# An antibody Fv against an AIG2-like gamma-glutamyl cyclotransferase

The starting design is an antibody Fv set against helices and loops of an AIG2-like gamma-glutamyl cyclotransferase from Alphaproteobacteria. The structures and outcomes described here are all computed, and no affinity has been measured.

Target sequence: MTSGSAGDKPERVWGFYYGGLINPKVMQQLGMAPAAQDVAMLPGYELQISPLMNLVRNDRQAAYGLLLLLTHDEIAHVYGQLKAKYYPYPVLARDREGRERAALCYLLPKLEPGQAEAQYVTNLLEPATALGFPGWYLDRIRSFLPR

Starting design: VH: QVQLVQSGAEVKKPGASVKVSCKASGYTFTSYEMSWVRQAPGQGLEWMGVIFDPDLTLYAQKLQGRVTMTTDTSTSTAYMELRSLRSDDTAVYYCARAKNGVADVWGQGTTVTVSS VL: DIQMTQSPSSLSASVGDRVTITCRASEDISDDLSWYQQKPGKAPKLLIYAADNLQTGVPSRFSGSGSGTDFTLTISSLQPEDFATYYCQQNYVGNTFGQGTKLEIK

Predicted complex (target, then binder):
């Protein structure tokens, strides 16, 4: 028996978002309205863009992103628009105050090797800069630009 | 000088596909979104979709499954491919540079005619 | 989907007239509304963005107003080159154009 109807308080889920979905203007265009958000860090993961954005396990690294509190319908809409199929994994993200929060993080279990497109990387740099991600992380994002 | 220059007119049979190109110049290609808009003869403007990044493109619901929009940043060129063409896909197809959904520069348009 | 309804669908006016075209959104879109002009055989041209901001290079006789659901484009003194079809577009969630308003000059 499901609790609550569509007119009640819809259940929301914390997610950790690290790719192009961190752009608030893209989120608005998709009709998304997070109930809460915060800049966060995910220890033990490393950003990869080869050719699509993903995180891979690396105990010596960290990734930056946004914690967003979204409904299941909002999450399904976003991931239904992507060409690649991402899968949810439980993670512990760390907010700006150092507090840990359980969240879902969407990852690619298989990644075909390839060079990231420059537009894809550049489009991540703008919102990452606006969110105040640290300079070393911005340099890491830039390192994926084709040369 | 900001310009969007589109590929030339196409005549296609029903069931075929068409791929329209849009070459951008005069600005940083990756700083703007690219939208596609079409206009059937005697009709209004119909938004087709917008490319946010290589994995995320928002398509108009009625075109979902038949359209693919891509970019090649090395040539500053956007592409729109429409498959399984029908006679009611006859239209002028425009690319438009956008920022936050506002389309400030438009290509010249590409006429696609679908007839048996 | 957010639907955009323009009024009137067409109108005729003389040079020098004041012309008003309206656009109604099916739900609140804040000020995320743009106006475009299209002349026959040409691509659309942006006139107004964010409801009331005049695009660079557009004559000052064009103005926009409104917020929420009701928006207006005004041409204060119609010129011969203003013969065109006008479209509103919402960019709040997705993108939707109005059906257009054809302005004919007597």
């Amino acid at each position: 028996m499901t609790s609550g109807s569509a007119g009640d308080k819809p259940e929301r889920v914390w997610g950790f978002y690290y790719g192009g979905l961190i752009n608030p203007k893209v989120m608005q265009q998709l009709g998304m309205a997070p109930a809460a958000q915060d800049v966060a860090m995910l220890p033990g993961y490393e950003l990869q863009i080869s050719p699509l954005m993903n995180l891979v396990r690396n105990d010596r690294q960290a990734a930056y992103g946004l914690l967003l509190l979204l409904t299941h319908d909002e999450i399904a809409h976003v991931y239904g628009q992507l060409k690649a199929k991402y899968y949810p994994y439980p993670v512990l993200a760390r907010d700006r105050e150092g507090r840990e929060r359980a969240a879902l993080c969407y990852l690619l279990p298989k990644l075909e090797p390839g060079q990231a497109e420059a537009q894809y990387v550049t489009n991540l740099l703008e919102p990452a800069t606006a969110l105040g991600f640290p300079g070393w992380y911005l340099d890491r994002i830039r390192s994926f630009l084709p040369r | 000088q900001v310009q969007l220059v589109q590929s030339g007119a196409e005549v296609k049979k029903p069931g075929a596909s068409v791929k329209v190109s849009c070459k951008a110049s005069g600005y940083t290609f990756t700083s703007y979104e690219m939208s596609w808009v079409r206009q059937a003869p005697g009709q209004g403007l119909e938004w087709m979709g917008v490319i946010f990044d290589p994995d995320l493109t928002l398509y108009a619901q009625k075109l979902q499954g038949r359209v693919t929009m891509t970019t090649d940043t090395s040539t500053s060129t956007a592409y729109m491919e429409l498959r399984s063409l029908r006679s009611d896909d006859t239209a002028v197809y425009y690319c438009a540079r956008a920022k936050n959904g506002v389309a400030d520069v438009w290509g010249q348009g590409t006429t696609v005619t679908v007839s048996s | 989907d957010i639907q955009m309804t323009q009024s009137p669908s067409s109108l005729s006016a003389s040079v020098g007239d004041r012309v008003t075209i309206t656009c109604r959104a099916s739900e609140d879109i804040s000020d995320d509304l743009s106006w475009y002009q299209q002349k026959p055989g040409k691509a659309p041209k942006l006139l107004i963005y964010a409801a009331d901001n005049l695009q660079t290079g557009v004559p000052s006789r064009f103005s926009g107003s409104g917020s929420g659901t009701d928006f207006t484009l005004t041409i204060s003194s119609l010129q011969p080159e203003d013969f065109a079809t006008y479209y509103c577009q919402q960019n709040y969630v997705g993108n939707t154009f109005g059906q257009g308003t054809k302005l004919e000059i007597k």

Numbering is sequential along each chain. Binder residues carry VH or VL, and residues without a prefix belong to the target.

CDR-H2 supplies most of the contacts, reaching from V26, Q29 and L30 across Y120 to the loop at L82, K83 and A84. VH T30 rests on Q119 and VH N100 on K25, while VL meets the stretch from Q28 to G31. Each variant is compared with the parent sequence, the best design up to that point.

## CDR-H2 and CDR-H1

The first mutation is F to E at position 52 of VH, where the ring packs against V26 and Q29 and the backbone hydrogen-bonds to N123. After this mutation, the binder is predicted to show a large loss in affinity, and it cannot be placed reliably on the target. Glutamate probably covers V26 poorly and pays a price for burying its charge. The parent sequence stays.

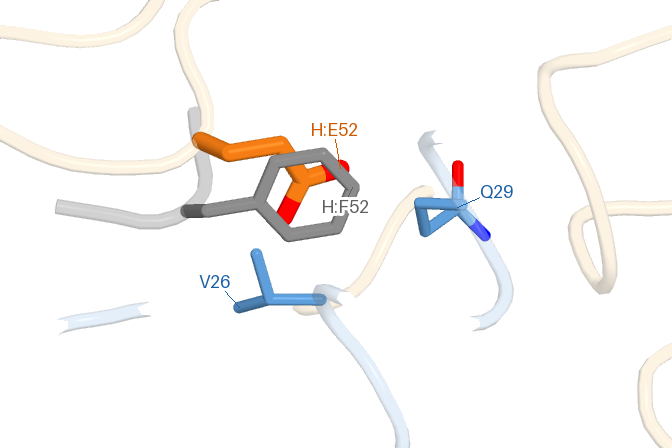
VH F to E at position 52 near V26 and Q29, with the old side chain gray, the new one orange and target residues blue. Throughout, dashed lines are the polar contacts of just the one model drawn; the discussion ignores those that don't recur across predictions.

S to Y at position 31 of VH replaces a residue with no consistent target contact. The predicted call is no difference, and the serine stays. Tyrosine finds no steady partner either, which may explain the tie, although the VL Y92 backbone gains a hydrogen bond to Q28.

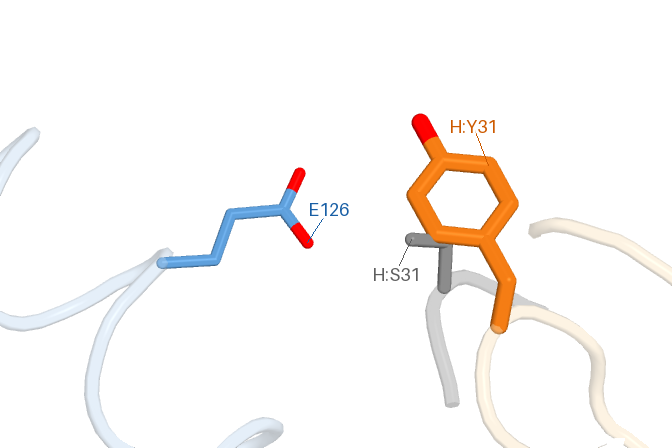
VH S to Y at position 31, shown with E126.

## CDR-L3 beside Q28 to G31

Y to L at position 92 of VL removes a ring that only grazes Q28 and Q29. This mutation greatly weakens predicted affinity and is dropped. No dependable bound structure emerges. Such light contacts do not explain the loss, though the ring may help shape its own loop.

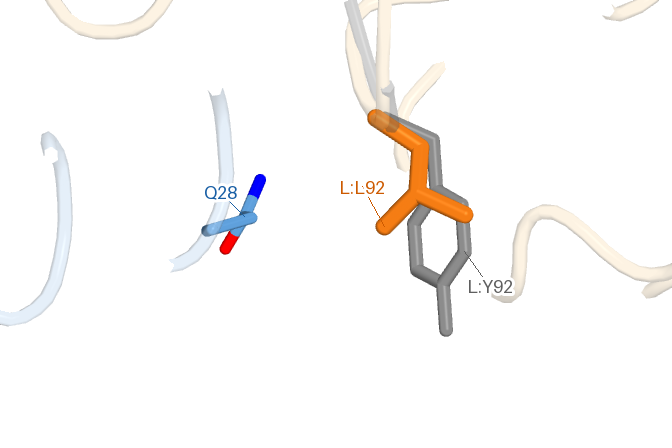
VL Y to L at position 92, beside Q28.

V to Y at position 93 of VL enlarges a side chain lying against G31. The binder is expected to lose affinity, so valine remains. The binding arrangement again becomes uncertain. Because glycine lets a neighbor approach the backbone closely, there may be too little room for tyrosine.

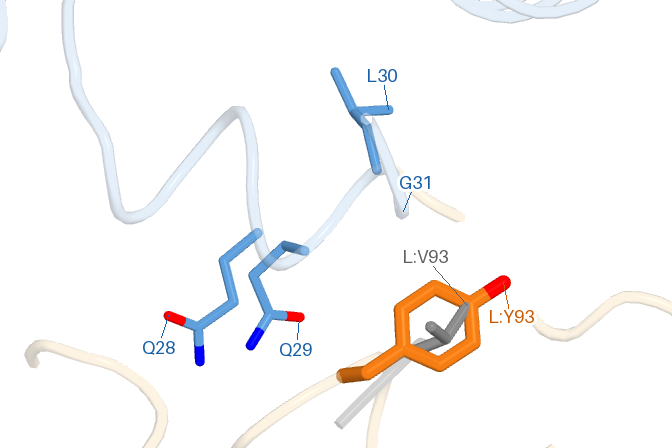
VL V to Y at position 93, with Q28, Q29, L30 and G31.

## CDR-H3 at K25

N to D at position 100 of VH puts a negative charge on a residue that packs against K25. The predicted call is better, and this variant becomes the parent sequence. Aspartate keeps the packing and adds a salt bridge to K25, while the VL Y92 backbone bonds to Q28. Charge pairing plausibly helps in this setting, with little change in side-chain shape.

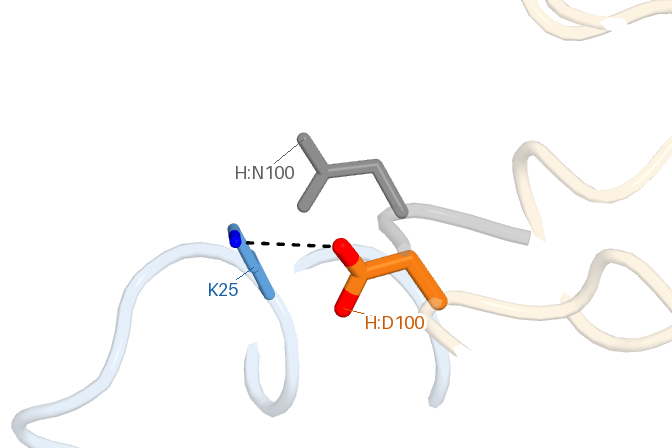
VH N to D at position 100, next to K25.

## CDR-H2 between Q29, K83 and Y120

The next variant combines F to W at position 52 and P to F at position 54, both in VH. In the parent sequence, the phenylalanine lies against Q29 and the proline against E117 and Y120. Predicted affinity falls sharply, and the pair is set aside.

VH W52 covers V26, Q29 and L30, while VH F54 touches G20 and Y120. VH D55 loses its hydrogen bonds to K83 and its contact with L52. The loop seems to have shifted, but this variant alone cannot show which mutation is responsible.

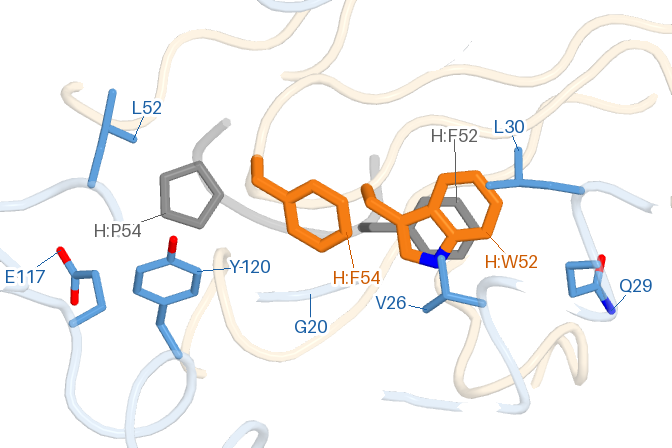
VH F to W at position 52 and P to F at position 54, with G20, V26, Q29, L30, E117 and Y120.

D to L at position 55 of VH alters a residue that packs on L52 and L82. Its side chain bonds to the backbone of K83 and A84, and its own backbone pairs with that of K83. The modelled affinity is on a par with the parent sequence, which is retained. Leucine keeps the backbone pairing and packs against L82, K83, A84, Y86 and Y120. Broader nonpolar contact may offset the missing side-chain hydrogen bonds.

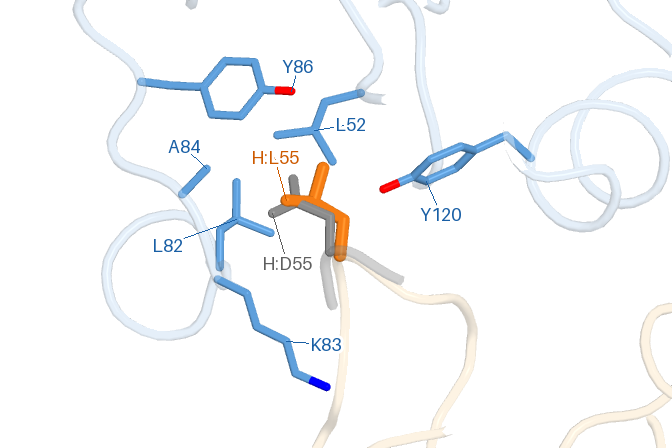
VH D to L at position 55, among L52, L82, K83, A84, Y86 and Y120.

F to W at position 52 of VH now comes with D to N at position 55, changing the ring against Q29 and the acid that bonds to K83 and A84. The computed call is better, and both mutations enter the parent sequence.

VH W52 spans V26, Q29 and L30, with backbone hydrogen bonds to Q119 and N123. VH N55 preserves the bonds to K83 and A84 and adds packing on Y120, and VH T30 reaches A118. The larger ring may fill its site more fully, and the neutral amide may be easier to bury than an acid. Their shares of the gain cannot be separated.

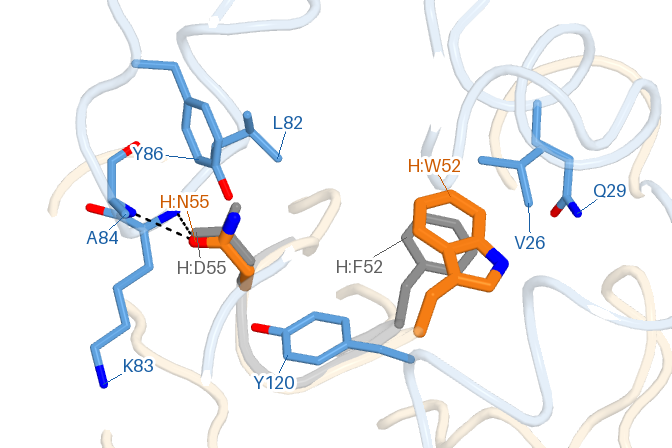
VH F to W at position 52 and D to N at position 55, with V26, Q29, L82, K83, A84 and Y120.

Another VH pair is D to Y at position 53 and N to D at position 55. The aspartate being replaced packs on Q119 and Y120, and the asparagine holds the K83 loop. Together they greatly weaken predicted affinity, and neither is kept.

VH Y53 touches E117 and Y120, while VH D55 lacks the backbone pairing with K83 and the bond to A84. VH T30 leaves A118 and Q119. Aspartate made those loop bonds in earlier designs, so displacement by the bulky tyrosine is plausible, though not isolated here.

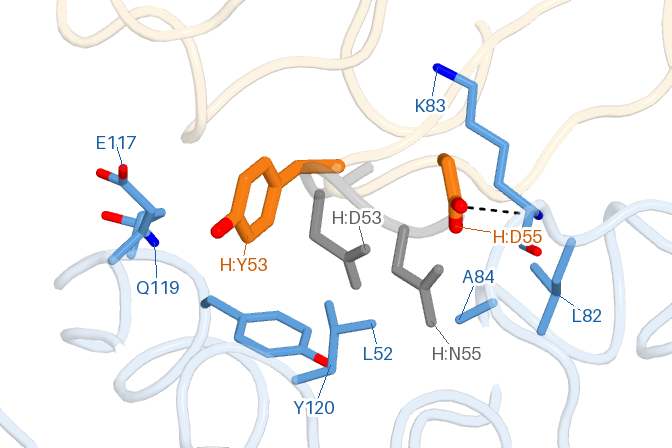
VH D to Y at position 53 and N to D at position 55, with L82, K83, A84, E117, Q119 and Y120.

## CDR-L3 at Q28

Y to H at position 92 of VL exchanges a ring that now packs against Q28. The binder is expected to show similar affinity, so tyrosine stays. Histidine keeps the packing and bonds to Q28 through both side chain and backbone, but VL D32 loses its own bond there. Set beside the leucine variant, this suggests that a flat, polar ring suits the position.

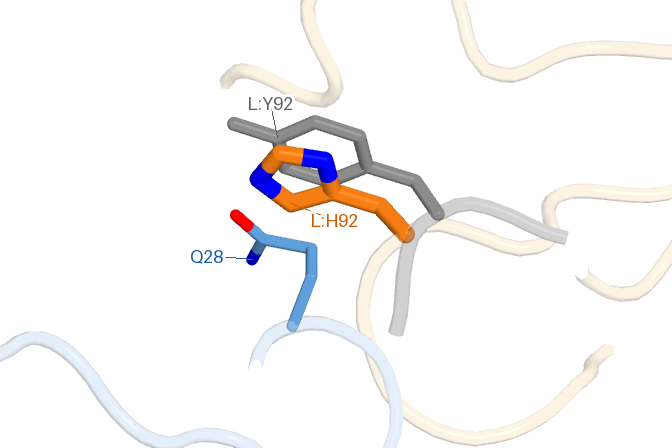
VL Y to H at position 92, beside Q28.

## CDR-H2 along Q81, L82 and Y120

Y to F at position 59 of VH removes the hydroxyl from a residue that only brushes Q81. The prediction is no difference, and the parent sequence stands. Phenylalanine makes the same faint contact, so the hydroxyl appears to contribute little.

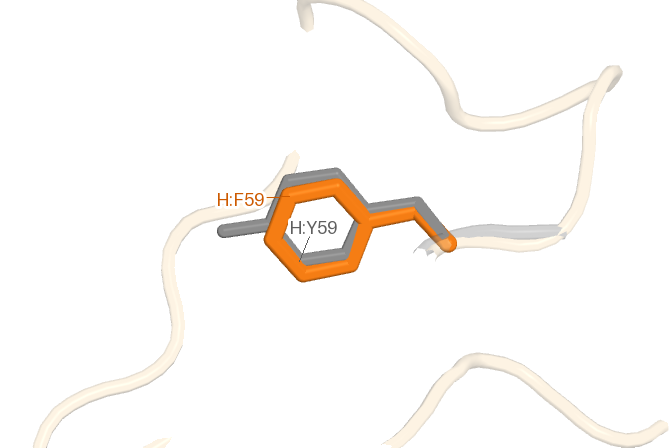
Close-up of VH Y to F at position 59.

L to I at position 56 of VH reshapes a side chain packed against Q81 and L82. This mutation greatly reduces predicted affinity, and leucine is kept. Isoleucine leaves both partners for G20, and VH W52 loses L30. Although the two side chains are equal in size, branching next to the backbone probably changes how the loop sits.

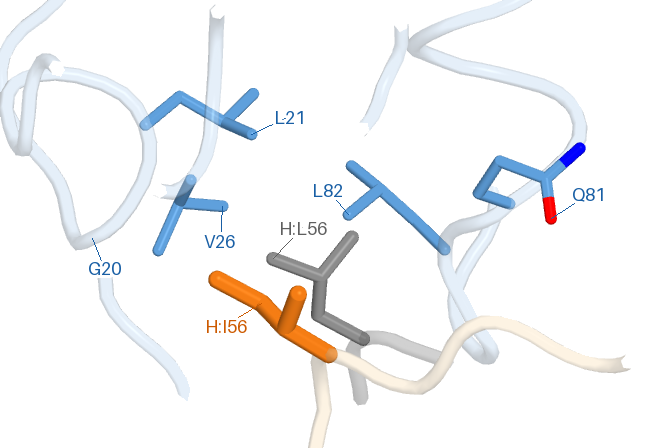
VH L to I at position 56, with G20, L21, V26, Q81 and L82.

T to Q at position 57 of VH lengthens a residue in marginal contact with Q81. A loss in affinity is predicted, and threonine remains. Glutamine comes into no firmer contact, while VH N55 loses its backbone pairing with K83. Threonine may therefore support the loop conformation that this pairing needs.

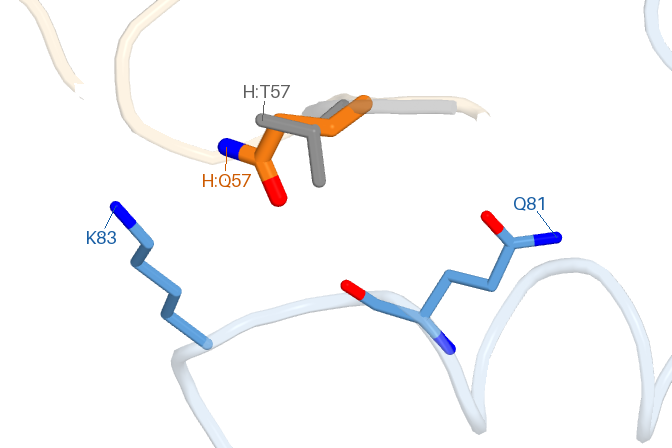
VH T to Q at position 57, near Q81 and K83.

P to F at position 54 of VH, made alone, replaces the proline resting on E117 and Y120. The predicted call is much worse, and proline stays. The Fv has no reliable placement on the target. Since the parent sequence already carries VH W52, phenylalanine at 54 could well account for the earlier double mutant's loss, through added bulk or the removal of proline's backbone constraint.

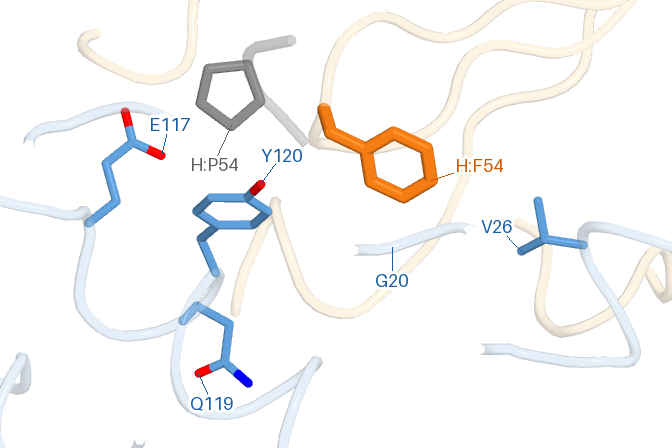
VH P to F at position 54, with G20, V26, E117, Q119 and Y120.

## Both chains at the Q29 and Q119 helices

D to E at position 53 of VH is combined with G to L at position 94 of VL. The aspartate packs on Q119 and Y120, and the glycine pairs backbone to backbone with Q29. Modelled affinity drops steeply, so neither mutation is carried forward.

VH E53 keeps Y120 and bonds to N123 but leaves Q119. VL L94 still bonds to Q29 through its backbone, though the backbone-to-backbone pairing is gone. VH W52 also loses L30. Either larger side chain could be pushing the Fv out of position.

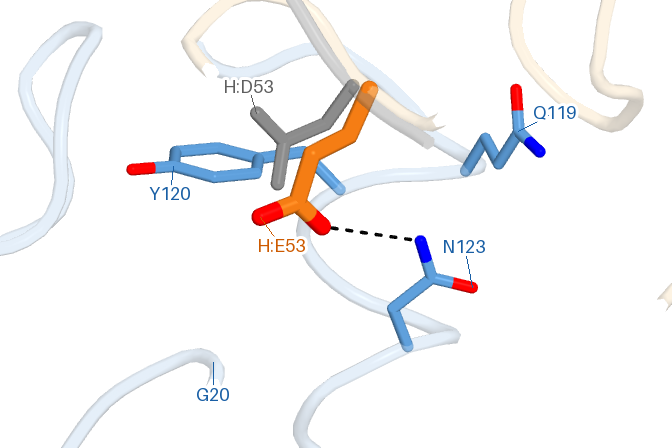
VH D to E at position 53, with G20, Q119, Y120 and N123.

D to G at position 100 of VH removes a side chain that, in the current parent sequence, packs on K25 without a salt bridge. Predicted affinity is about unchanged, and aspartate stays. Glycine only skims K25 and Q29, but the VL N91 backbone gains a bond to K25 that may compensate. The earlier benefit of aspartate thus seems to depend on the surrounding design.

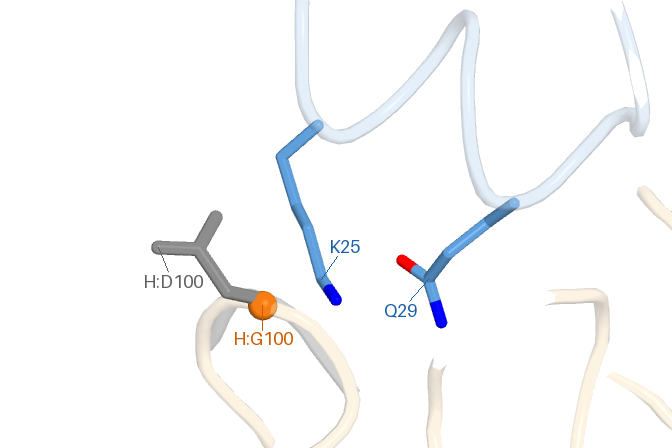
VH D to G at position 100, near K25 and Q29.

Y to H at position 32 of VH changes a residue whose backbone hydrogen-bonds to Q119. The computed call is better, and histidine joins the parent sequence. It hardly touches Q119 itself, but VH T30 gains a backbone bond to that residue and VH P54 now packs against it. The smaller ring may let its neighbors settle closer.

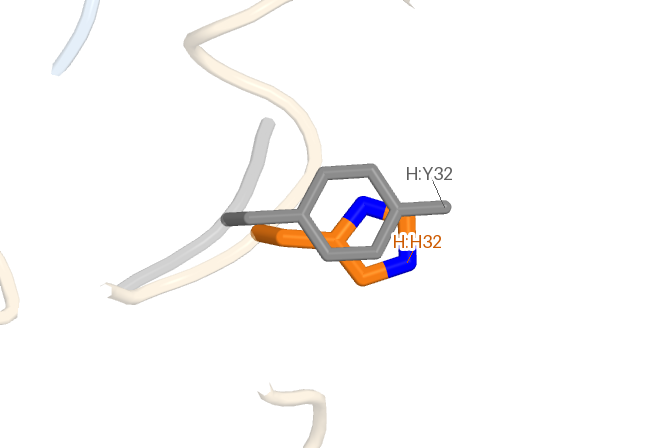
Close-up of VH Y to H at position 32.

## The resulting interface

The best design carries four VH mutations: Y to H at position 32, F to W at position 52, D to N at position 55 and N to D at position 100. Its predicted affinity is far above that of the starting design, and its interface is modelled with confidence.

Final design: VH: QVQLVQSGAEVKKPGASVKVSCKASGYTFTSHEMSWVRQAPGQGLEWMGVIWDPNLTLYAQKLQGRVTMTTDTSTSTAYMELRSLRSDDTAVYYCARAKDGVADVWGQGTTVTVSS VL: DIQMTQSPSSLSASVGDRVTITCRASEDISDDLSWYQQKPGKAPKLLIYAADNLQTGVPSRFSGSGSGTDFTLTISSLQPEDFATYYCQQNYVGNTFGQGTKLEIK

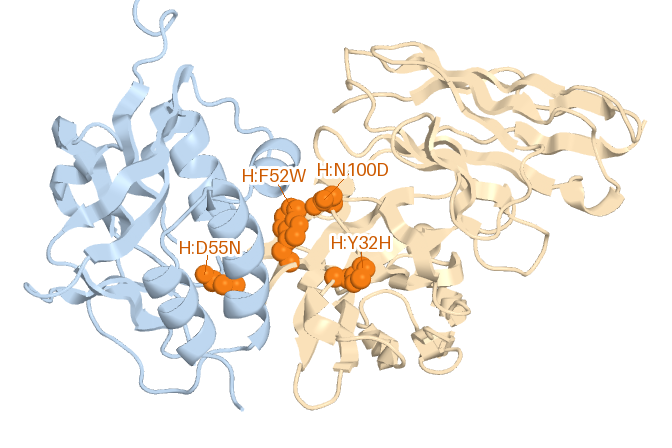
The whole final complex, with the target pale blue, the binder pale orange and side chains that differ from the start as orange spheres.

The predictions favor an interface carried by CDR-H2. It has a large aromatic at VH 52 over V26, Q29 and L30, proline at VH 54 against E117, Q119 and Y120, and leucine at VH 56 against Q81 and L82. VH 55 pairs with the K83 backbone, using asparagine in the best design, though leucine matches aspartate there. Threonine at VH 57 appears to support that pairing.

Around this core, they favor histidine at VH 32, with VH T30 against A118, Q119 and T122. VL does best with a polar ring at 92 beside Q28 and compact valine at 93 against G31. Complementary charges line the edges, VL D32 with K25 and VH K99 with E126, while the acid at VH 100 is dispensable in the later design tested.

The predictions disfavor glutamate at VH 52, phenylalanine at VH 54, isoleucine at VH 56, glutamine at VH 57, leucine at VL 92 and tyrosine at VL 93. Larger residues at VH 53 and VL 94 also call for caution, although they appear only in double mutants.